# A Helical Minibinder Against a Posidoniimonas Four-Helix Bundle

The starting design is a 79-residue minibinder built on two helices, and the prediction finds no reliable way to seat it on its target, a four-helix bundle protein from Posidoniimonas. All structures and binding outcomes here come from computation, not experiment.

Target sequence: MANSSKGYRRLDAWQSSMKLVGAVREISRTLPDDDRKKLTKRMQRISATVPRTLARGFGRGGKEYRQYVLDARESLSELESQMQAAVRLGYLRADQASAAGRSARDTASRLNCLAMSLELS

Starting binder sequence: SEEEKNKLLSALLEKTFDLADEFVAENVKEAKKKIKKEMAGEDEKEVEKEIDKEEDKIIDEAVPMVFTISMALFKLLDQ

This is the structural model for those sequences.
């Protein structure tokens, strides 16, 4: 059994970010074809940036790789802001965004852990 | 070497996203052309609804493909 915590954190963050893409996509499927659906299409694009940025980092060394993880975290913060704004403005009910919100928090935690492990190495 | 595996994983994952983007863009472009031709003269709202529905189907096909391929690449290359 592979027990490297650094290797597992990379896979773990990746998996979490891909599940987030799926969760954000589910919001769009439940909305009518109007401005609300266009807003969630933008959220979908932002959510896909997280794993794309992580992928670019995998081929980088040390400090540069950590910067890609932090950039992915920043994209995730933008997604969280967009979801919070959509709920605040009435485009989404809070329950429509709750699964994606939990997934975003989970992904953020895993990215933070990954960034910390890269700093210490 | 581990460095070579990481670079290969990164390149293949980026390519997977690029191919998915290309798949969606081309299929949506073709779907829009077909729908606008087939629904010429129909209400603009109904045409837009049909375009959105087809776009969603195309993306629904692409997202699981990216998920599946990327997990396979991780399994293969991230030992």
């Amino acid at each position: 059994m592979a027990n490297s915590s650094k290797g597992y954190r990379r896979l773990d963050a990746w998996q979490s970010s891909m599940k987030l893409v799926g969760a954000v996509r589910e919001i769009s499927r439940t909305l009518p074809d109007d401005d609300r659906k266009k807003l969630t299409k933008r959220m979908q694009r932002i959510s896909a940036t997280v794993p794309r940025t992580l992928a670019r980092g995998f081929g980088r060394g040390g400090k540069e790789y950590r910067q890609y993880v932090l950039d992915a975290r920043e994209s995730l913060s933008e997604l969280e802001s967009q979801m919070q704004a959509a709920v605040r403005l009435g485009y989404l009910r809070a329950d429509q965004a709750s699964a994606a919100g939990r997934s975003a928090r989970d992904t953020a935690s895993r990215l933070n852990c990954l960034a910390m492990s890269l700093e210490l190495s | 070497s581990e460095e070579e595996k990481n670079k290969l994983l990164s390149a293949l994952l980026e390519k997977t996203f690029d191919l998915a983007d290309e798949f969606v863009a081309e299929n949506v472009k073709e779907a829009k052309k077909k729908i606008k031709k087939e629904m010429a003269g129909e209400d603009e709202k109904e045409v837009e609804k049909e375009i959105d529905k087809e776009e969603d189907k195309i993306i629904d096909e692409a997202v699981p493909m990216v998920f599946t391929i990327s997990m396979a690449l991780f399994k293969l290359l991230d030992q």

Each round mutates the parent, the best design so far, and is judged against it. Residues belong to the binder unless identified as the target's.

## Round 1: F74H

F74 lies on helix 2 and, with the parent's placement uncertain, has no assignable partner. Changing it to histidine decreases predicted affinity. The position may prefer a large nonpolar ring to a smaller, polar one.

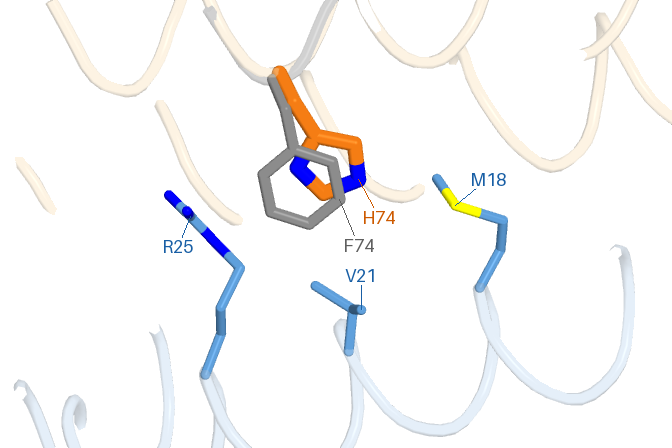
F74H near target M18, V21 and R25, with the parent overlaid on the mutant's pose (old side chain gray, new orange, target residues blue). In every panel, a dashed line is a polar contact in that particular model; the text follows the consensus of the predictions, so the two can differ.

## Round 2: L13A/D18E/V63Q

These mutations trim a leucine and lengthen an acid on helix 1, and make a helix 2 valine polar. The variant comes out behind in the prediction. Lost hydrophobic surface is a plausible cause, though the effects cannot be separated.

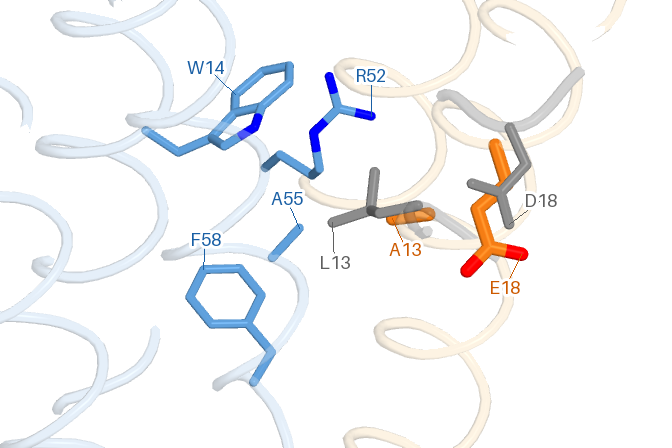
L13A and D18E with target W14, R52, A55 and F58.

## Round 3: F17N

A small amide replaces the aromatic F17 of helix 1. This is predicted to impair binding. No dependable contacts emerge, but asparagine offers much less nonpolar surface to bury.

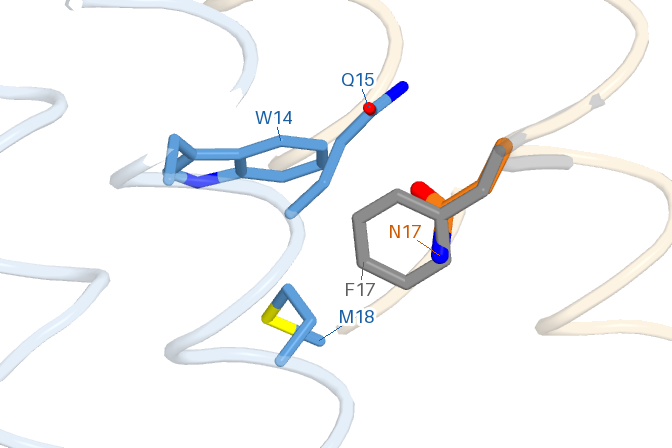
F17N near target W14, Q15 and M18, with the parent superimposed on the mutant.

## Round 4: D21S

Serine shortens and neutralizes D21, one turn farther along helix 1. The mutant is expected to be a weaker binder. The acid may be useful against this arginine-rich target.

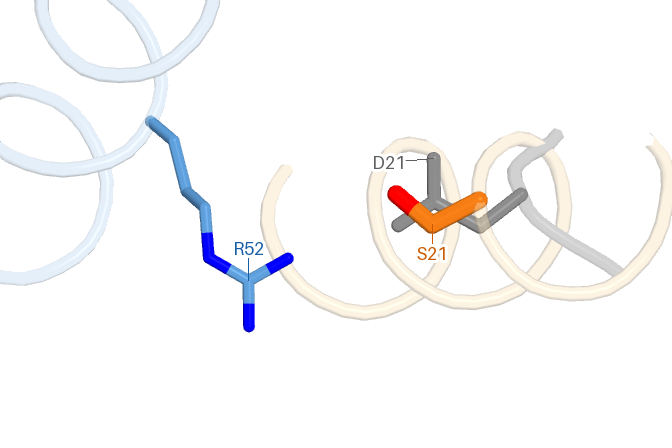
D21S beside target R52.

## Round 5: L13Q

On helix 1, L13 becomes glutamine, similar in size but polar at its tip. Predicted affinity decreases, suggesting that nonpolar character matters here.

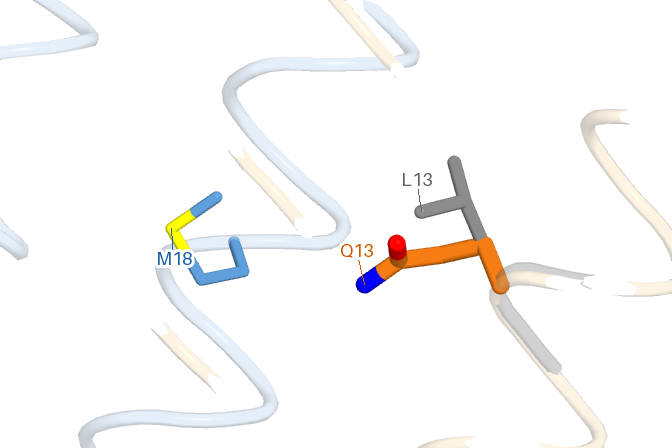
L13Q near target M18, with the parent overlaid on the mutant.

## Round 6: D21Y/D52T/F74M

Each helix gives up an aspartate, and a flexible methionine replaces the F74 ring. Together they are predicted to impair binding. The placement stays unresolved, so no contact explains the result.

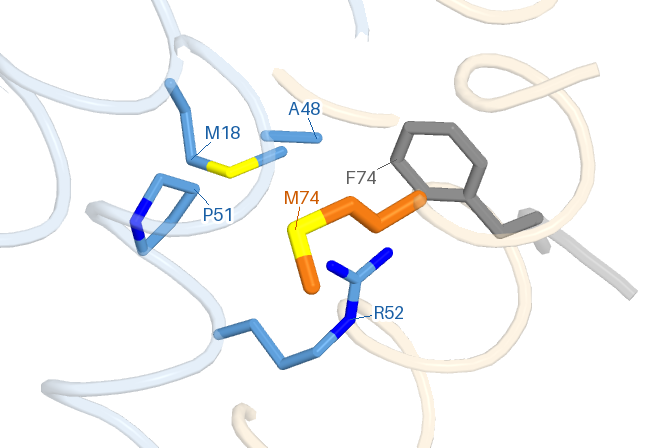
F74M near target M18, A48, P51 and R52, with the parent superimposed.

## Round 7: L13F

Phenylalanine keeps position 13 hydrophobic while adding a rigid ring. The design comes out behind in the prediction, so hydrophobicity alone seems insufficient.

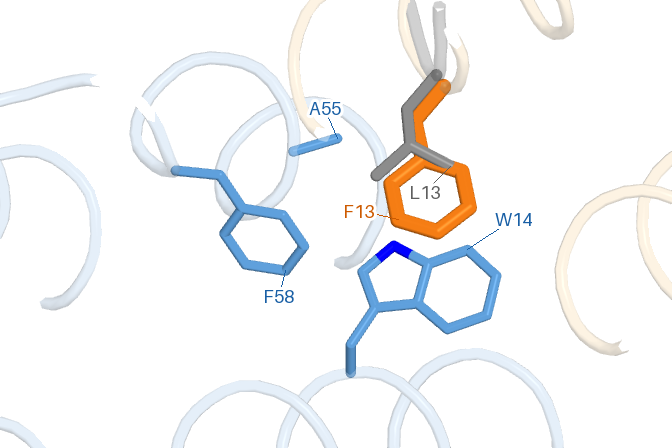
L13F with target W14, A55 and F58.

## Round 8: L13V

The same leucine shrinks to valine, and a weaker binder is expected. Valine has less reach, and its branching next to the backbone suits helices less well; either could contribute.

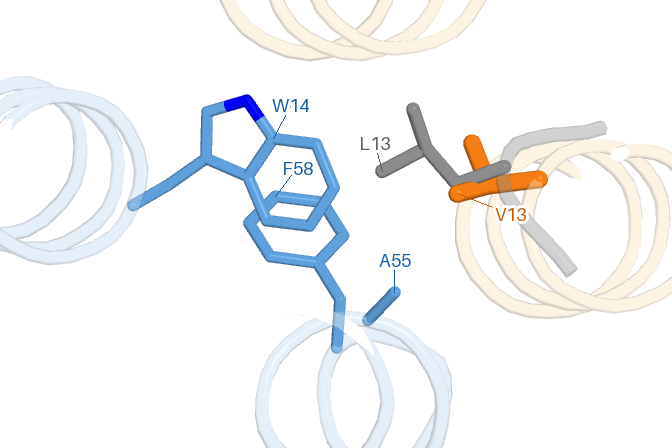
L13V with target W14, A55 and F58.

## Round 9: N6V/D21W/I59Y

Helix 1 trades polar residues for valine and tryptophan, while I59 on helix 2 becomes tyrosine. Predicted affinity decreases. The added bulk yields no settled pose, and no single mutation can be blamed.

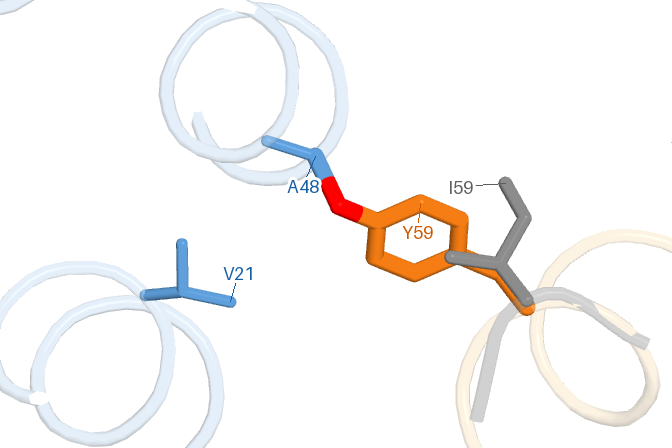
I59Y near target V21 and A48, with the parent overlaid.

## Round 10: L13M

An unbranched methionine takes the place of L13. Predicted binding is essentially unchanged, and the parent keeps its leucine. Nonpolar, pliable and close to leucine in volume, methionine can probably fill the same role.

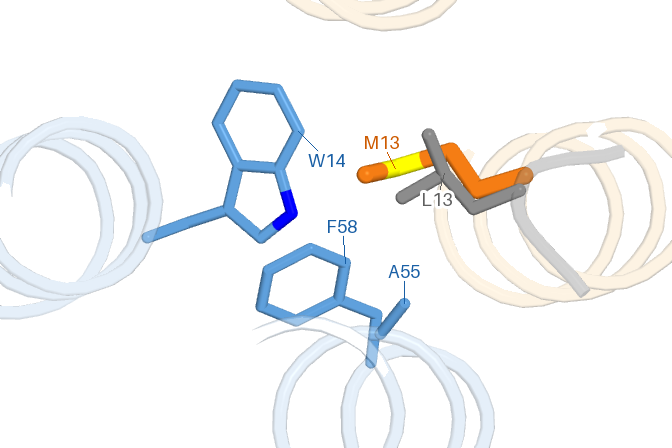
L13M with target W14, A55 and F58.

## Round 11: L13Y

Tyrosine brings a ring and a hydroxyl to position 13. The change is predicted to impair binding. As with phenylalanine, the side chain may be too large or too stiff.

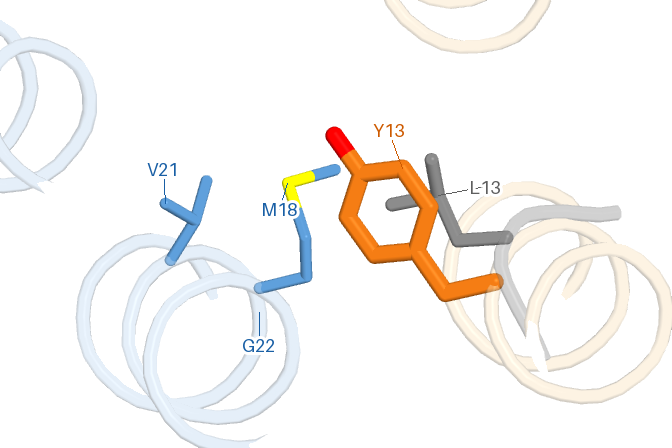
L13Y near target M18, V21 and G22, with the parent superimposed.

## Round 12: S10A/V66L/Q79E

S10 on helix 1 loses its hydroxyl, V66 on helix 2 grows, and the terminal Q79 turns acidic. The combination comes out behind in the prediction. Without a trustworthy interface, the cause remains open.

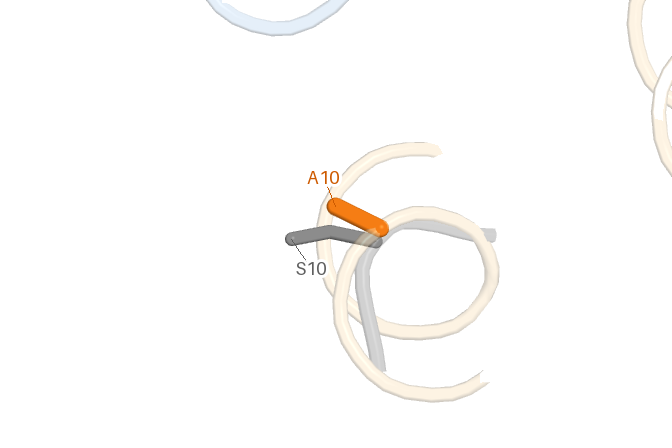
S10A with the parent overlaid and no target residue close enough to draw.

## Round 13: D18Y/K49N/F74Y

Tyrosines replace D18 on helix 1 and F74 on helix 2, where K49 also loses its charge. This variant is expected to be a weaker binder. Its docking remains uncertain and offers no explanation.

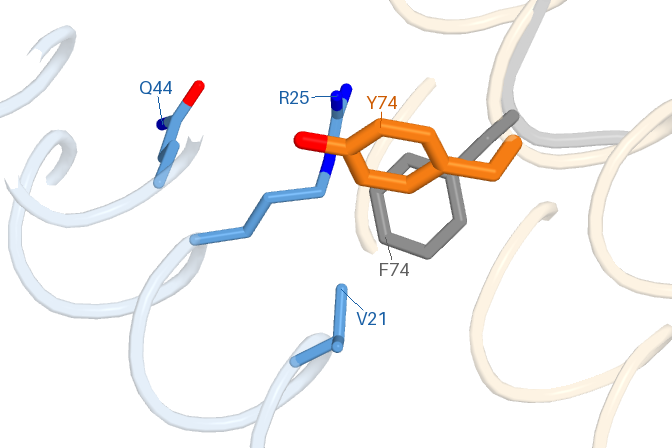
F74Y near target V21, R25 and Q44, with the parent superimposed.

## Round 14: F74L

Leucine keeps position 74 nonpolar but removes the ring. Predicted affinity decreases. Taken with the histidine result, this suggests a preference for phenylalanine's broad, flat, nonpolar face.

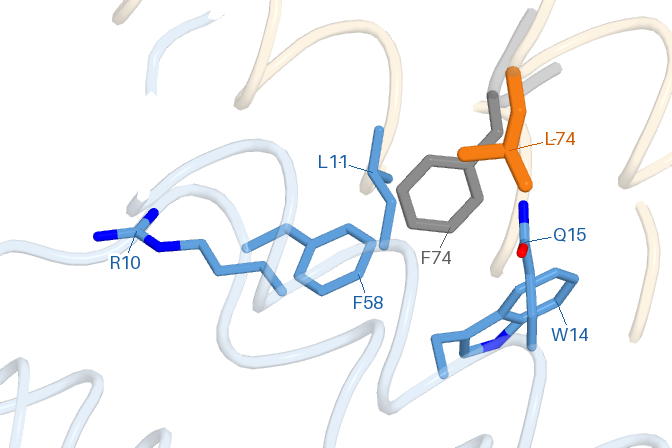
F74L with target R10, L11, W14, Q15 and F58.

## Round 15: F67K

The parent is still the starting design, in which F67 of helix 2 has no definable contact. With lysine there, predicted affinity increases greatly, and the mutant becomes the parent.

The binder now adopts a well-defined pose, with K67 resting against target M18. Lysine can lay its hydrocarbon stem on a methionine while leaving its charge in water. Phenylalanine may have fitted poorly here or encouraged competing orientations, although this contact alone hardly accounts for so large a gain.

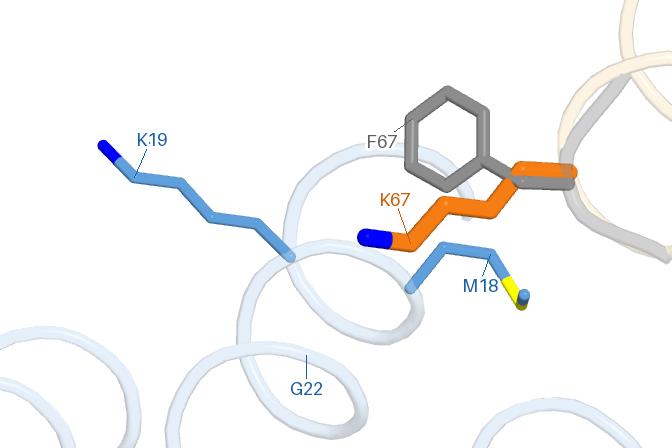
F67K with target M18, K19 and G22.

## Round 16: D60H

D60, on helix 2, forms salt bridges with target R25 and R29. Histidine in its place is predicted to impair binding severely, so the aspartate stays.

H60 still touches target R29, but the ion pairs are gone, as is the bridge from D56 to target R25. A mostly neutral ring probably cannot stand in for a carboxylate between these arginines, and the disruption appears to spread to its neighbor.

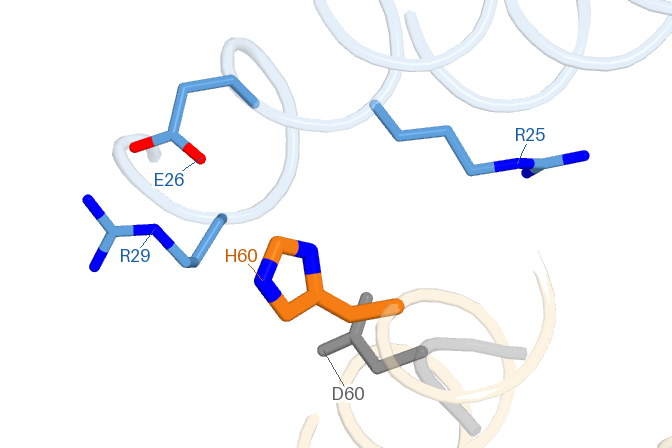
D60H with target R25, E26 and R29.

## Round 17: F17Y/D56E/S70I

In the parent, F17 lies against target W14, P51 and R52. On helix 2, D56 pairs with target R25 and K37 and makes a backbone hydrogen bond with that arginine, while S70 touches and hydrogen-bonds to target W14. The triple mutant comes out far behind in the prediction and is dropped.

The defined pose disappears. Isoleucine lacks serine's hydroxyl, tyrosine adds polarity to a packed ring, and glutamate shifts a paired charge outward. Any of these could be responsible.

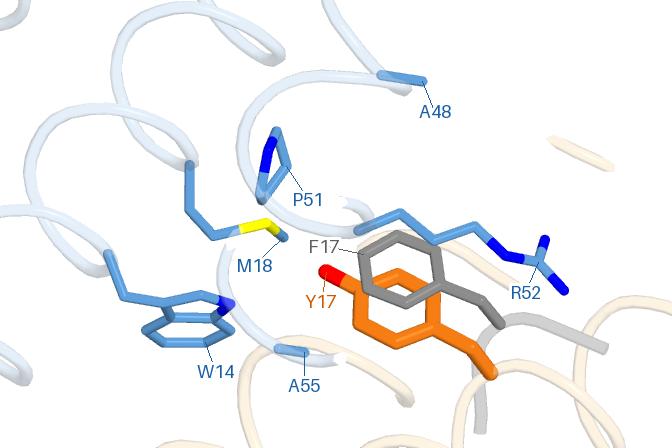
F17Y with target W14, M18, A48, P51, R52 and A55.

## Round 18: K15R/A40K/P64A

K15 on helix 1, A40 in the connecting loop and P64 on helix 2 make no lasting contact with the target. The mutant is expected to be a much stronger binder, and all three mutations join F67K in the parent.

The new residues make no persistent contact either, and salt bridges from D52 and E55 to target K41, and from D56 to target K37, are lost. Contacts therefore do not explain the gain. Removing a mid-helix proline may steady the binding face of helix 2, but P64A is not tested alone.

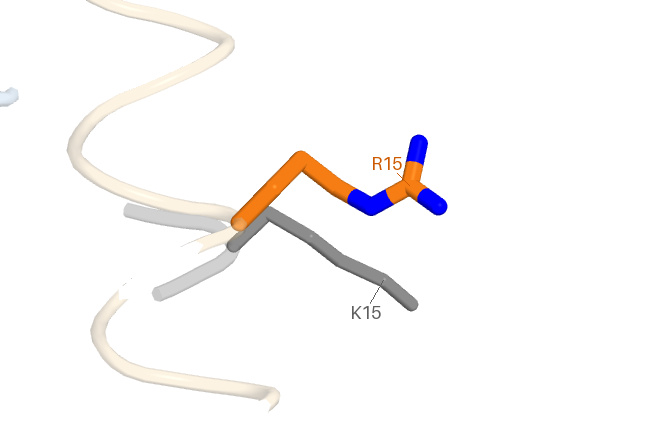
K15R, with no target residue near enough to draw.

## Round 19: K7M

K7, early in helix 1, leans on target G59. Methionine leaves predicted affinity about level, and the lysine is retained. M7 only grazes that glycine, suggesting that the contact contributes little.

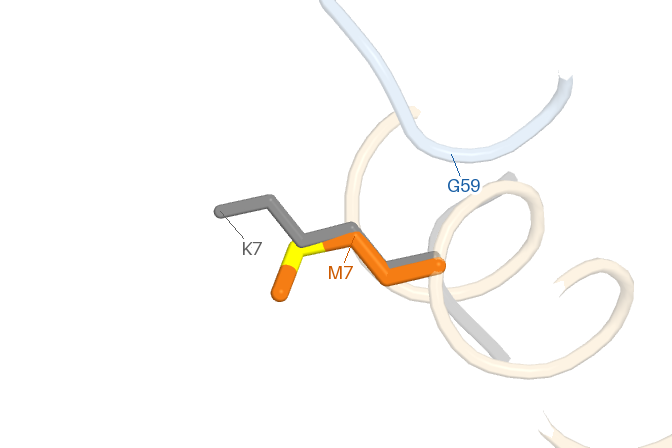
K7M beside target G59.

## What the target wants from a binder

The best design is K15R/A40K/P64A/F67K, from round 18. It has a confidently modelled interface and is expected to bind far more strongly than the start.

Final binder sequence: SEEEKNKLLSALLERTFDLADEFVAENVKEAKKKIKKEMKGEDEKEVEKEIDKEEDKIIDEAVAMVKTISMALFKLLDQ

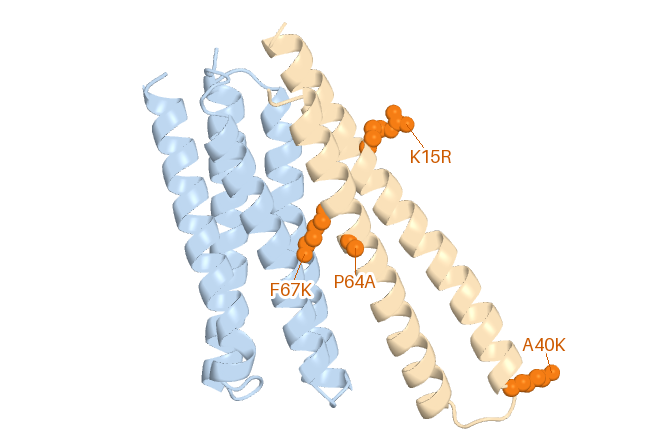
The final complex, with the target pale blue, the binder pale orange and side chains that differ from the start as orange spheres.

The predictions favor a closely fitted hydrophobic center around target W14. L13 meets target W14, A55 and F58; F17 meets target W14, P51 and R52; and F74 meets target L11, W14 and F58. Position 13 does best with leucine or methionine, and positions 17 and 74 with phenylalanine, although the single mutations behind these preferences were compared before the pose was defined. Small hydroxyl side chains border this center, with S70 hydrogen-bonding to target W14 and S10 to the backbone of target A55.

They also favor acids facing the target's arginines. The clearest case is D60, which engages target R25 and R29, with D56 also reaching target R25. D21, E14 and D78 pair with target R52, R56 and R10, respectively. Bridges to target K37 and K41 appear dispensable.

Along helix 2, V63 covers target V21, while V66 and K67 lie on target M18. Lysine is strongly preferred to phenylalanine at position 67, and a proline-free helix may help. The changes to avoid for predicted binding are polar, shortened or aromatic side chains at 13, replacement of the phenylalanines at 17 and 74, and loss of the negative charge at 21 or 60.